# Editing a nanobody against a DUF7673 protein

The target is a DUF7673 domain-containing protein from Thioalkalivibrio.

Target sequence: MPRIATVDADQALDRLLDVALNHSGQARSVRRVLLACYNAPEWPLDLSDLRGLDPDLQASALTAIGLFMEGSDLYKHRPEAPWQAIWDLACQETEDGDRTR

Starting nanobody, numbered sequentially along the chain: EVQLVESGGGLVQPGGSLRLSCAASGRTPPIYGMAWYRQAPGKGRELVAGIRPFDVTTYADSVKGRFTISRDNAKNTLYLQMNSLRPEDTAVYYCAALTERDRVGNTLPLEDMSYWGQGTLVTVSS

Folding the sequences together gives this model.
Amino acid sequence: MPRIATVDADQALDRLLDVALNHSGQARSVRRVLLACYNAPEWPLDLSDLRGLDPDLQASALTAIGLFMEGSDLYKHRPEAPWQAIWDLACQETEDGDRTR
Amino acid sequence: EVQLVESGGGLVQPGGSLRLSCAASGRTPPIYGMAWYRQAPGKGRELVAGIRPFDVTTYADSVKGRFTISRDNAKNTLYLQMNSLRPEDTAVYYCAALTERDRVGNTLPLEDMSYWGQGTLVTVSS
């Protein structure tokens, strides 16, 4: 069975946050992982988004989900990160998607 | 359609404690902020405490150190822990949620709130 590489928590968060404000399909998926780990009922995670990520981003996303499952609040581990900008961009994407229907 | 339902109000003696809950039900869009407001008889509705994404909190000066706002994202529930209650805390307490982007930033102005609960009465009296 193929294995995703092991990534420590600090490396995982740094990698995800480095990508989070980019304007790409992978960045959109990364934002959704981070927001699901903040508020899963509000930001339900679509597992198909994970399959589109490069392997290092997949490993990082799984590590973040693991931290969430253990009860960690990711934003408290990186209080200096641009969480509000990530939130705002994801909200804008949701509004744009709703208008295309 | 989001419904906000407050609970936990009641009669309590000065110095006592109460915990208010606000459960959000229905389909919940992204929430830019939630807040507790209160309205005493003969007064306008005033902000008591607010919480924004990533636990950014604000409090009215009159309640700082006594009240704590928190949110349980898994239960989609907002809480207000009220300690050291005083007679002047007597009011109807309202839960409110902001679900639309505010052009001027991350304030929680009364007139911008998207949804309101029905209110729960808190009476602090001997």

All structures and changes in binding described here are computed rather than measured.

## 1. I31M and R101Y

The starting binder, the first reference, receives I31M in CDR1 and R101Y in CDR3. I31 hydrogen-bonds through its backbone to target E42, and R101 forms a salt bridge with target D88.

Within the binder, these edits leave predicted affinity about the same, and neither is kept. M31 retains the bond and adds packing against E42, while Y101 rests on target C91 and E95. The added packing may offset the lost salt bridge.

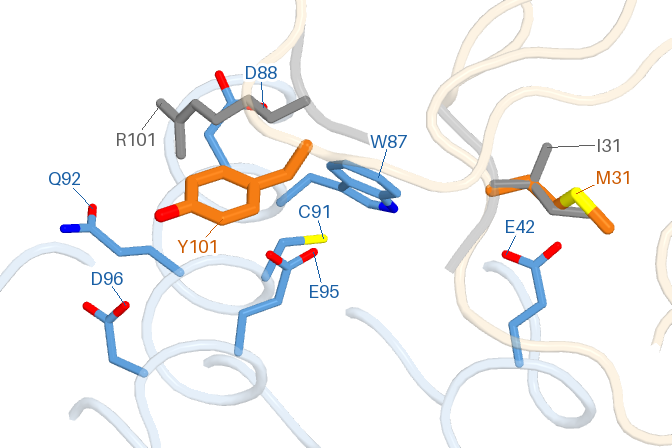
R101Y and I31M near target E42, D88, C91 and E95, with old side chains gray, new ones orange and target residues blue. The close-ups each come from a single predicted structure, whose polar contacts are dashed; the description keeps to bonds found in a majority of the models.

## 2. P30L and D55F

P30L replaces a CDR1 proline lying against target E42, W43 and W87. D55F replaces a CDR2 aspartate that touches and hydrogen-bonds to target Y75.

With both edits, the complex is expected to be less stable, so the reference stands. The variant cannot be placed reliably on the target, leaving the cause open.

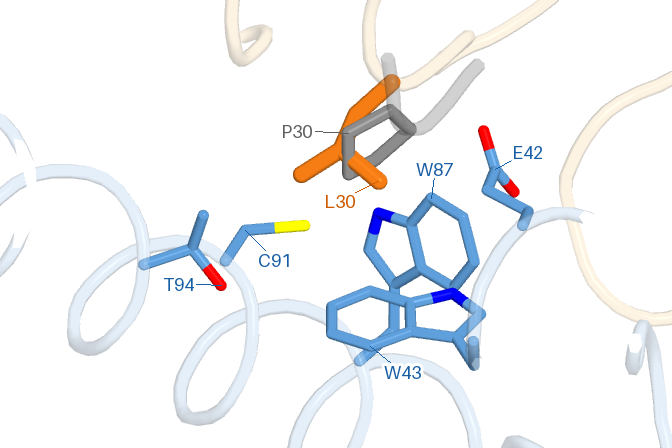
P30L with target E42, W43 and W87.

## 3. P29R

P29R changes a CDR1 proline that only grazes target E42.

Under P29R, predicted binding is better, and this variant becomes the reference. R29 forms a salt bridge with target E95, while binder R27 gains packing and a salt bridge with target E42. Pairing with these two glutamates probably supplies the gain, perhaps helped by a freer backbone.

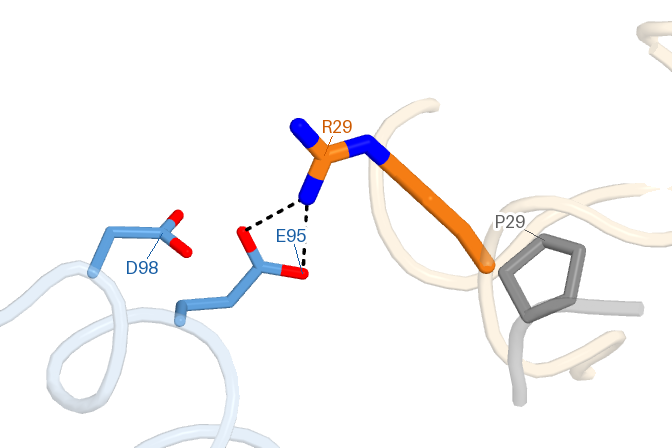
P29R with target E95 and D98.

## 4. Y32F and E100W

Y32F removes the hydroxyl from a CDR1 ring resting on target W87. E100W replaces a CDR3 glutamate that hydrogen-bonds to target W87, touches C91 and sits near the like-charged D88.

The variant is predicted to be affinity-preserving and is set aside. F32 still meets W87, and W100 covers target W87, C91, Q92 and E95. Binder R101 gains a salt bridge to target E95, while binder R27 loses its packing with target E42. Gains and losses may cancel.

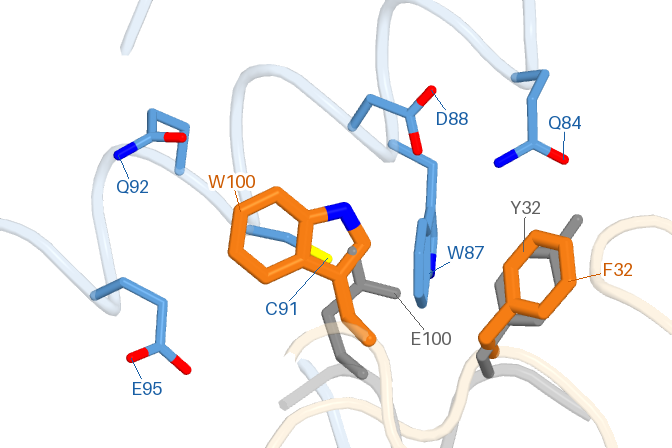
E100W and Y32F with target W87, D88, C91, Q92 and E95.

## 5. E100W

E100W now comes alone, replacing the same glutamate beside target W87, D88 and C91.

The computed call is no real difference, and the reference holds. W100 again spreads over target W87, C91, Q92 and E95. In this pose, extra packing and relief of charge repulsion may only repay the lost hydrogen bond.

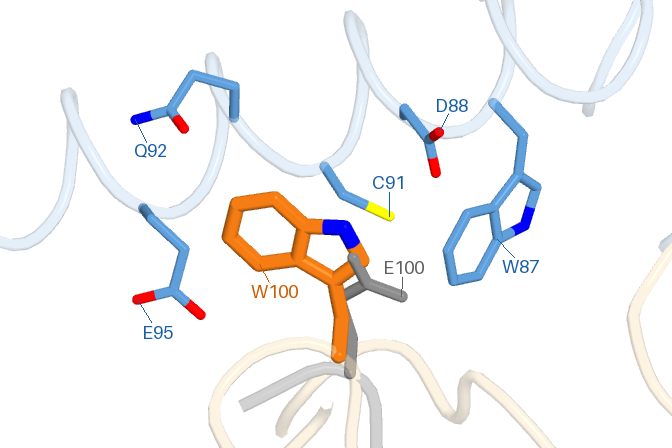
E100W with target W87, D88, C91, Q92 and E95.

## 6. P53R and N106Y

P53R replaces a CDR2 proline that leans on target W87. N106Y replaces a CDR3 asparagine in faint contact with target Q84.

Together these edits sharply decrease the binder's predicted affinity and are dropped. No dependable pose emerges, so contacts cannot show which edit is responsible.

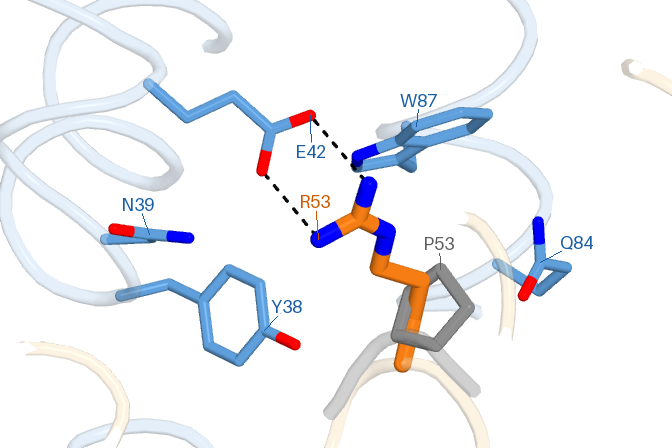
P53R with target Y38, E42, Q84 and W87.

## 7. P30R and Y32L

P30R and Y32L both alter CDR1. In the reference, P30 sits against target W43 and W87, and Y32 against W87.

Assuming the binder acquires both, the modelled complex is far less stable, and the reference stays. The pose shifts: R30 pairs with target E95, and L32 scarcely reaches W87. Binder T28 and R29 gain hydrogen bonds to target E42, but binder R27 and R29 lose their salt bridges. The new polar contacts probably cannot replace those bridges and the packing on the tryptophans.

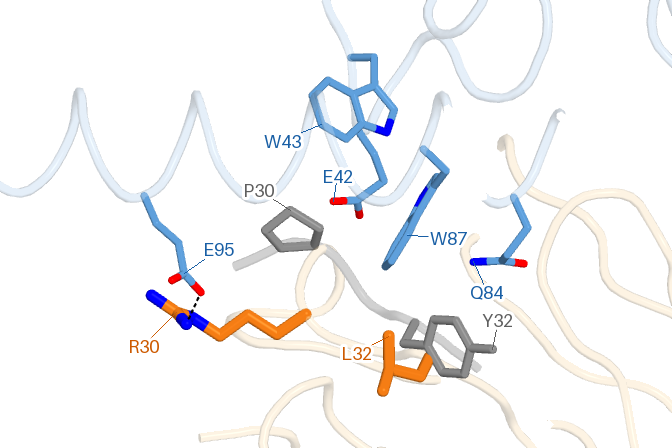
P30R and Y32L with target E42, W43, W87 and E95.

## 8. P53W and R103Y

P53W puts a large ring where proline meets target W87. R103Y removes a CDR3 arginine that is salt-bridged to target D88.

Under these edits, predicted binding is far worse, and neither is retained. The variant has no trustworthy pose. Crowding at binder position 53 and the missing charge pair are both plausible but unconfirmed causes.

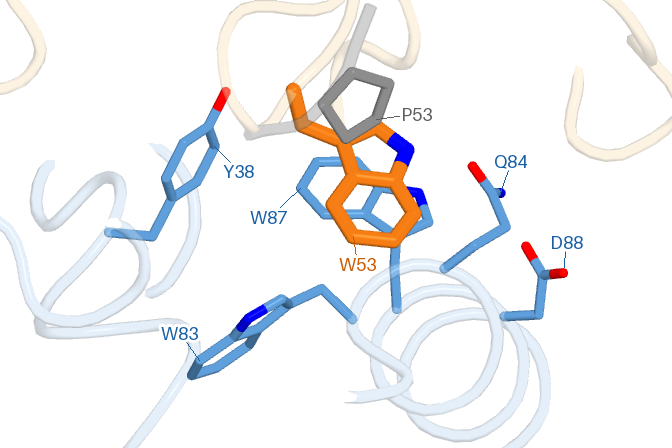
P53W with target Y38, W83, Q84 and W87.

## 9. Y32L and F54N

Y32L and F54N replace two aromatic residues. Y32 touches target W87, while F54 in CDR2 nestles among target L35, Y38, Y75 and W83 and makes a backbone hydrogen bond to Y38.

The variant is predicted to be strongly affinity-lowering and is discarded. Its placement is uncertain. A small polar asparagine probably suits that hydrophobic cluster poorly, though Y32L, also present in variant 7, may share the blame.

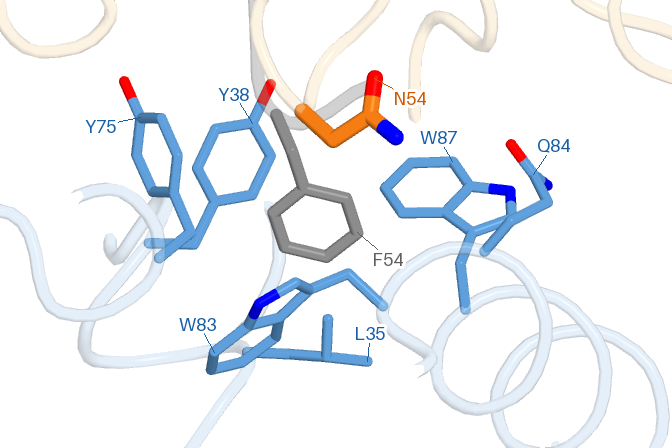
F54N, with the variant laid onto the reference pose, among target L35, Y38, Y75 and W83.

## 10. R27E and R103W

R27E reverses a CDR1 charge that pairs with target E42. R103W replaces the arginine paired with target D88.

The predicted call is worse, so both arginines stay. Neither new residue holds a lasting contact, although binder Y32 gains a hydrogen bond to target E95 and binder P53 meets target Y38. Losing two salt bridges to an acidic surface is the likely cost.

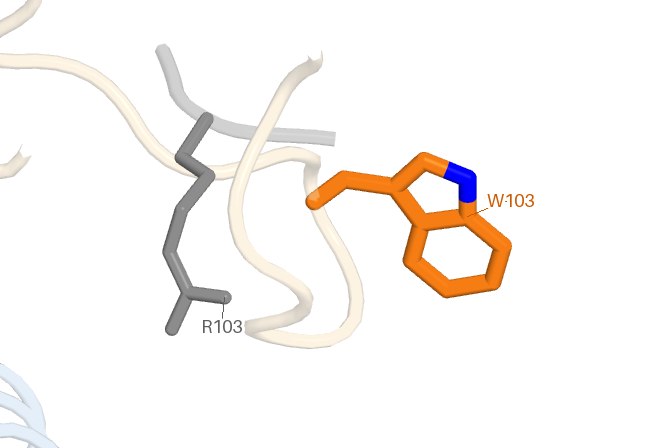
R103W, with the old binder laid onto the new pose and no target residue near enough to draw.

## 11. P30A and Y32F

P30A shrinks the residue lying against target W43 and W87, and Y32F trims the tyrosine beside W87.

Within the binder, this pair greatly decreases predicted affinity and is not kept. F32 stays on W87, but A30 makes no stable contact, and binder R27 and R29 lose their salt bridges. Since Y32F is tolerated in variant 4, P30A is the likelier cause, perhaps because alanine leaves CDR1 without an anchor.

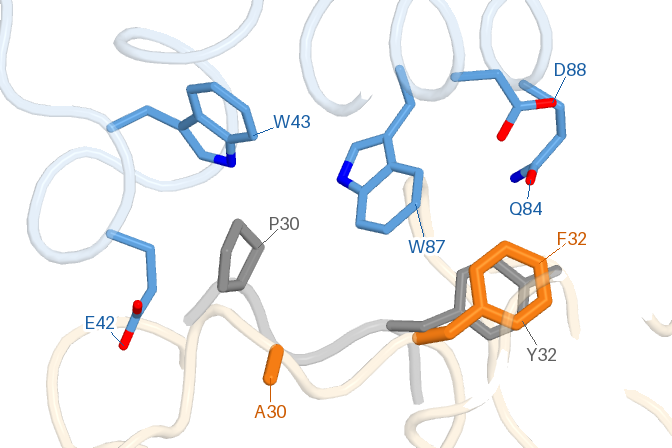
Y32F and P30A with target E42, W43 and W87.

## 12. P30Y and P53I

P30Y and P53I replace two prolines that both touch target W87, with P30 also meeting target W43.

Once the binder acquires both, the complex is predicted to be more stable, and this variant becomes the reference. The pose shifts. Y30 lies along target C91, T94 and E95 and hydrogen-bonds to D98, while I53 contacts target Q84 and W87. Binder R27 and R29 give up their salt bridges, and binder T28 and R29 now hydrogen-bond to target E42.

Variant 7 makes the same exchange of polar contacts and fares badly, so the benefit probably comes from the new side chains fitting the helical surface while binder Y32 remains. Neither edit is isolated.

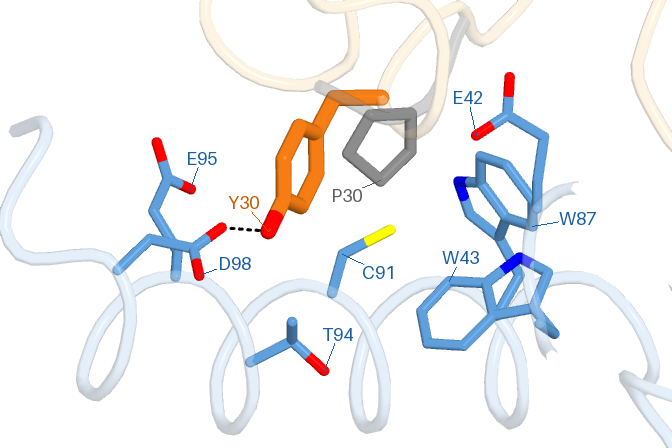
P30Y with target W87, C91, T94, E95 and D98.

## 13. Y30R and I53V

Y30R replaces the tyrosine spanning target C91, T94, E95 and D98. I53V shortens the side chain against target Q84 and W87.

Under this pair, modelled binding is far worse, and the reference is unchanged. R30 only brushes the target, with no bond to D98, and V53 keeps W87 but loses Q84. A positive charge seems a poor substitute for the ring and its hydroxyl, even beside acidic residues.

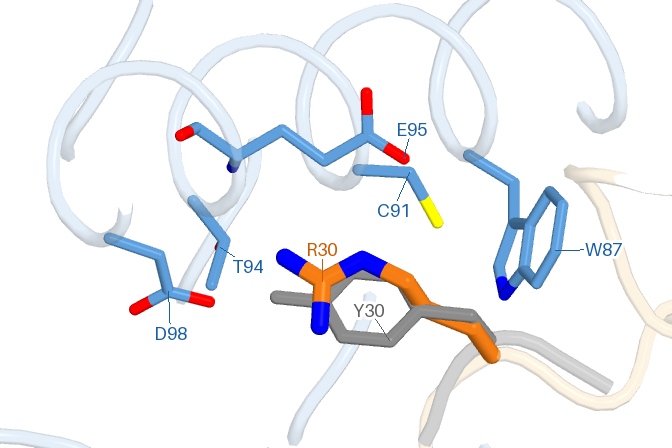
Y30R with target C91, T94, E95 and D98.

## 14. R27T and I53V

R27T replaces an arginine that now only skims target E95 and D98. I53V again shortens the isoleucine against target Q84 and W87.

The variant is predicted to be affinity-lowering and is dropped. T27 has no persistent contact, and V53 again loses Q84, which may explain the decline. The steeper fall in variant 13 suggests that Y30R carries its own cost.

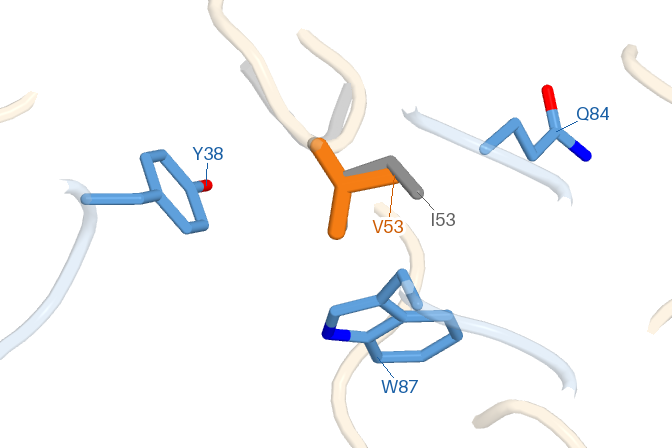
I53V with target Y38, Q84 and W87.

## 15. I31L and I53L

I31L and I53L move the branch point in two side chains. I31 lightly touches target W87, while I53 rests on target Q84 and W87.

The computed call is worse, and both isoleucines stay. L31 remains marginal, and L53 contacts target Y38 and W87 but not Q84. Binder Y32 and N106 also lose their hydrogen bonds to target Q84, suggesting that isoleucine's shape at position 53 supports several contacts there.

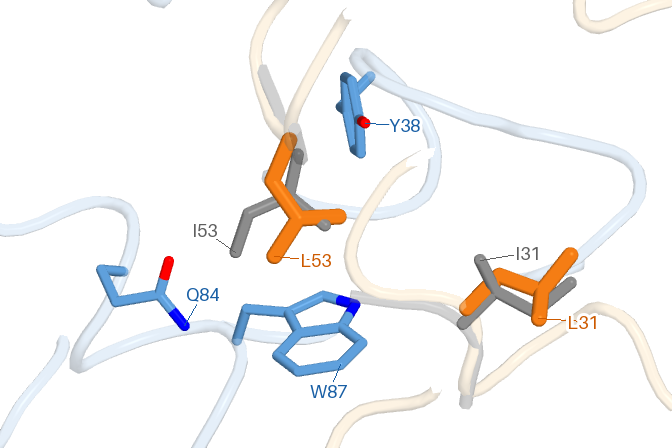
I53L and I31L with target Y38, Q84 and W87.

## 16. E100W and S114T

E100W replaces the glutamate near the like charge of target D88. S114T changes a CDR3 serine with no regular target contact.

Within the binder, these edits increase predicted affinity, and the variant becomes the reference. W100 covers target W87, D88, C91, Q92 and E95. T114 stays out of contact, and binder R101 comes close to the like-charged target R99.

Trading repulsion for packing plausibly helps. E100W alone is neutral in variant 5, but there the glutamate has a hydrogen bond to target W87 to lose, which it lacks in the shifted pose. An indirect effect of S114T remains possible.

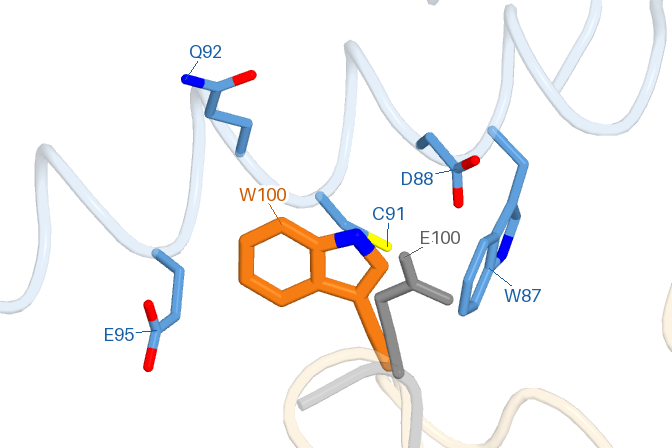
E100W with target W87, D88, C91, Q92 and E95.

## 17. Y32H and I53R

Y32H and I53R alter two residues that lie against target Q84 and W87, with Y32 also hydrogen-bonding to Q84.

With both edits, the complex is expected to be less stable, so the reference stands. H32 keeps the bond and the W87 contact. R53 touches W87, hydrogen-bonds to target Y38 and forms a salt bridge with target E42. Neither packs against Q84.

Binder R71 also pairs with E42, while binder T28 and R29 lose hydrogen bonds to it. Despite added contacts from binder F54 and W100, drawing that glutamate away from CDR1 may cost more than the salt bridges return.

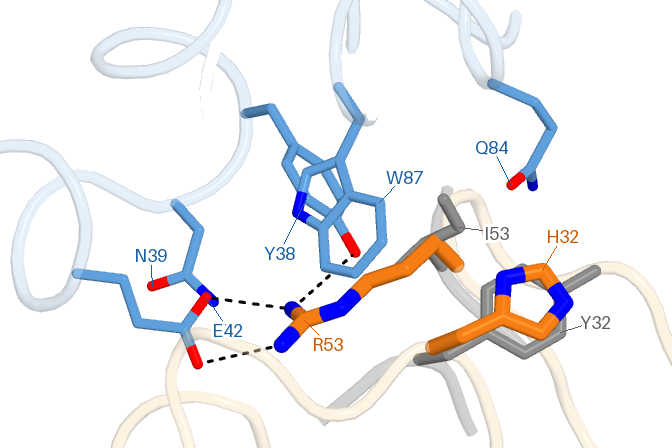
I53R and Y32H with target Y38, E42, Q84 and W87.

## 18. Y32F and W100K

Y32F edits the tyrosine that hydrogen-bonds to target Q84 and touches W87. W100K replaces the tryptophan covering target W87, D88, C91, Q92 and E95.

Under these edits, predicted binding is essentially unaffected, and the reference is retained. F32 keeps its packing without the bond. K100 contacts target W87, D88 and C91, and binder R101 loses both its salt bridge with target E95 and its closeness to target R99. Lysine's long chain may preserve enough packing while also avoiding repulsion from D88.

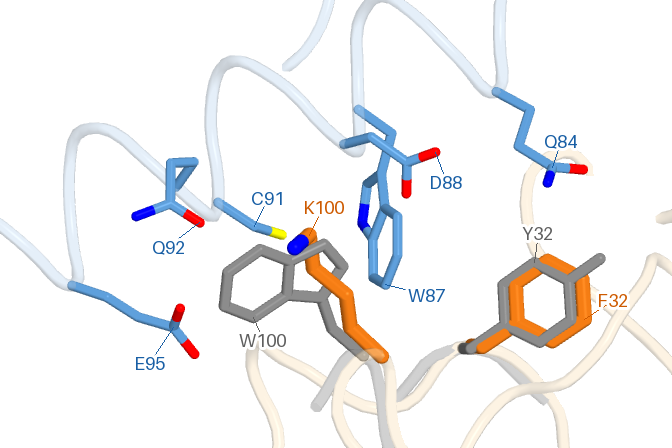
W100K and Y32F with target Q84, W87, D88 and C91.

## The resulting design

Variant 16 is the best overall, carrying P29R, P30Y, P53I, E100W and S114T. It is predicted to bind far better than the start, with a confidently modelled interface.

Final sequence: EVQLVESGGGLVQPGGSLRLSCAASGRTRYIYGMAWYRQAPGKGRELVAGIRIFDVTTYADSVKGRFTISRDNAKNTLYLQMNSLRPEDTAVYYCAALTWRDRVGNTLPLEDMTYWGQGTLVTVSS

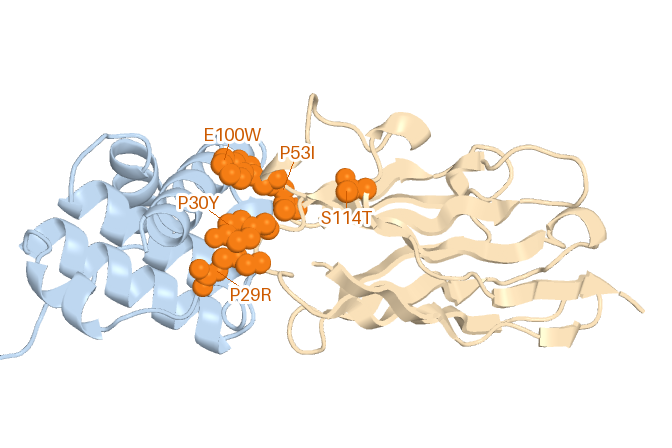
The final complex, with the target pale blue, the binder pale orange and side chains that differ from the start as orange spheres.

## What this target wants

The predictions favor packing along the target's helical surface from Q84 to D98, centred on W87. In the final pose, that means tyrosine at binder position 30, tyrosine or phenylalanine at 32, and isoleucine at 53. Binder position 100 suits a long or broad side chain without negative charge, such as tryptophan or lysine. Binder F54 supplies a ring to the cluster of target L35, Y38, Y75 and W83.

Polar contacts surround this packing. Binder T28 and R29 hydrogen-bond to the target's loop residue E42, binder Y32 and N106 bond to target Q84, and binder R101 and R103 pair with target E95 and D88, respectively.

The predictions disfavor variants with alanine, leucine or arginine at binder position 30, leucine or histidine at 32, or valine, leucine, arginine or tryptophan at 53, and those that give up F54 or R103. These edits all come in pairs, so their individual costs are inferred. Overall, added salt bridges appear useful only when the packing around target W87 and CDR1's hold on target E42 survive.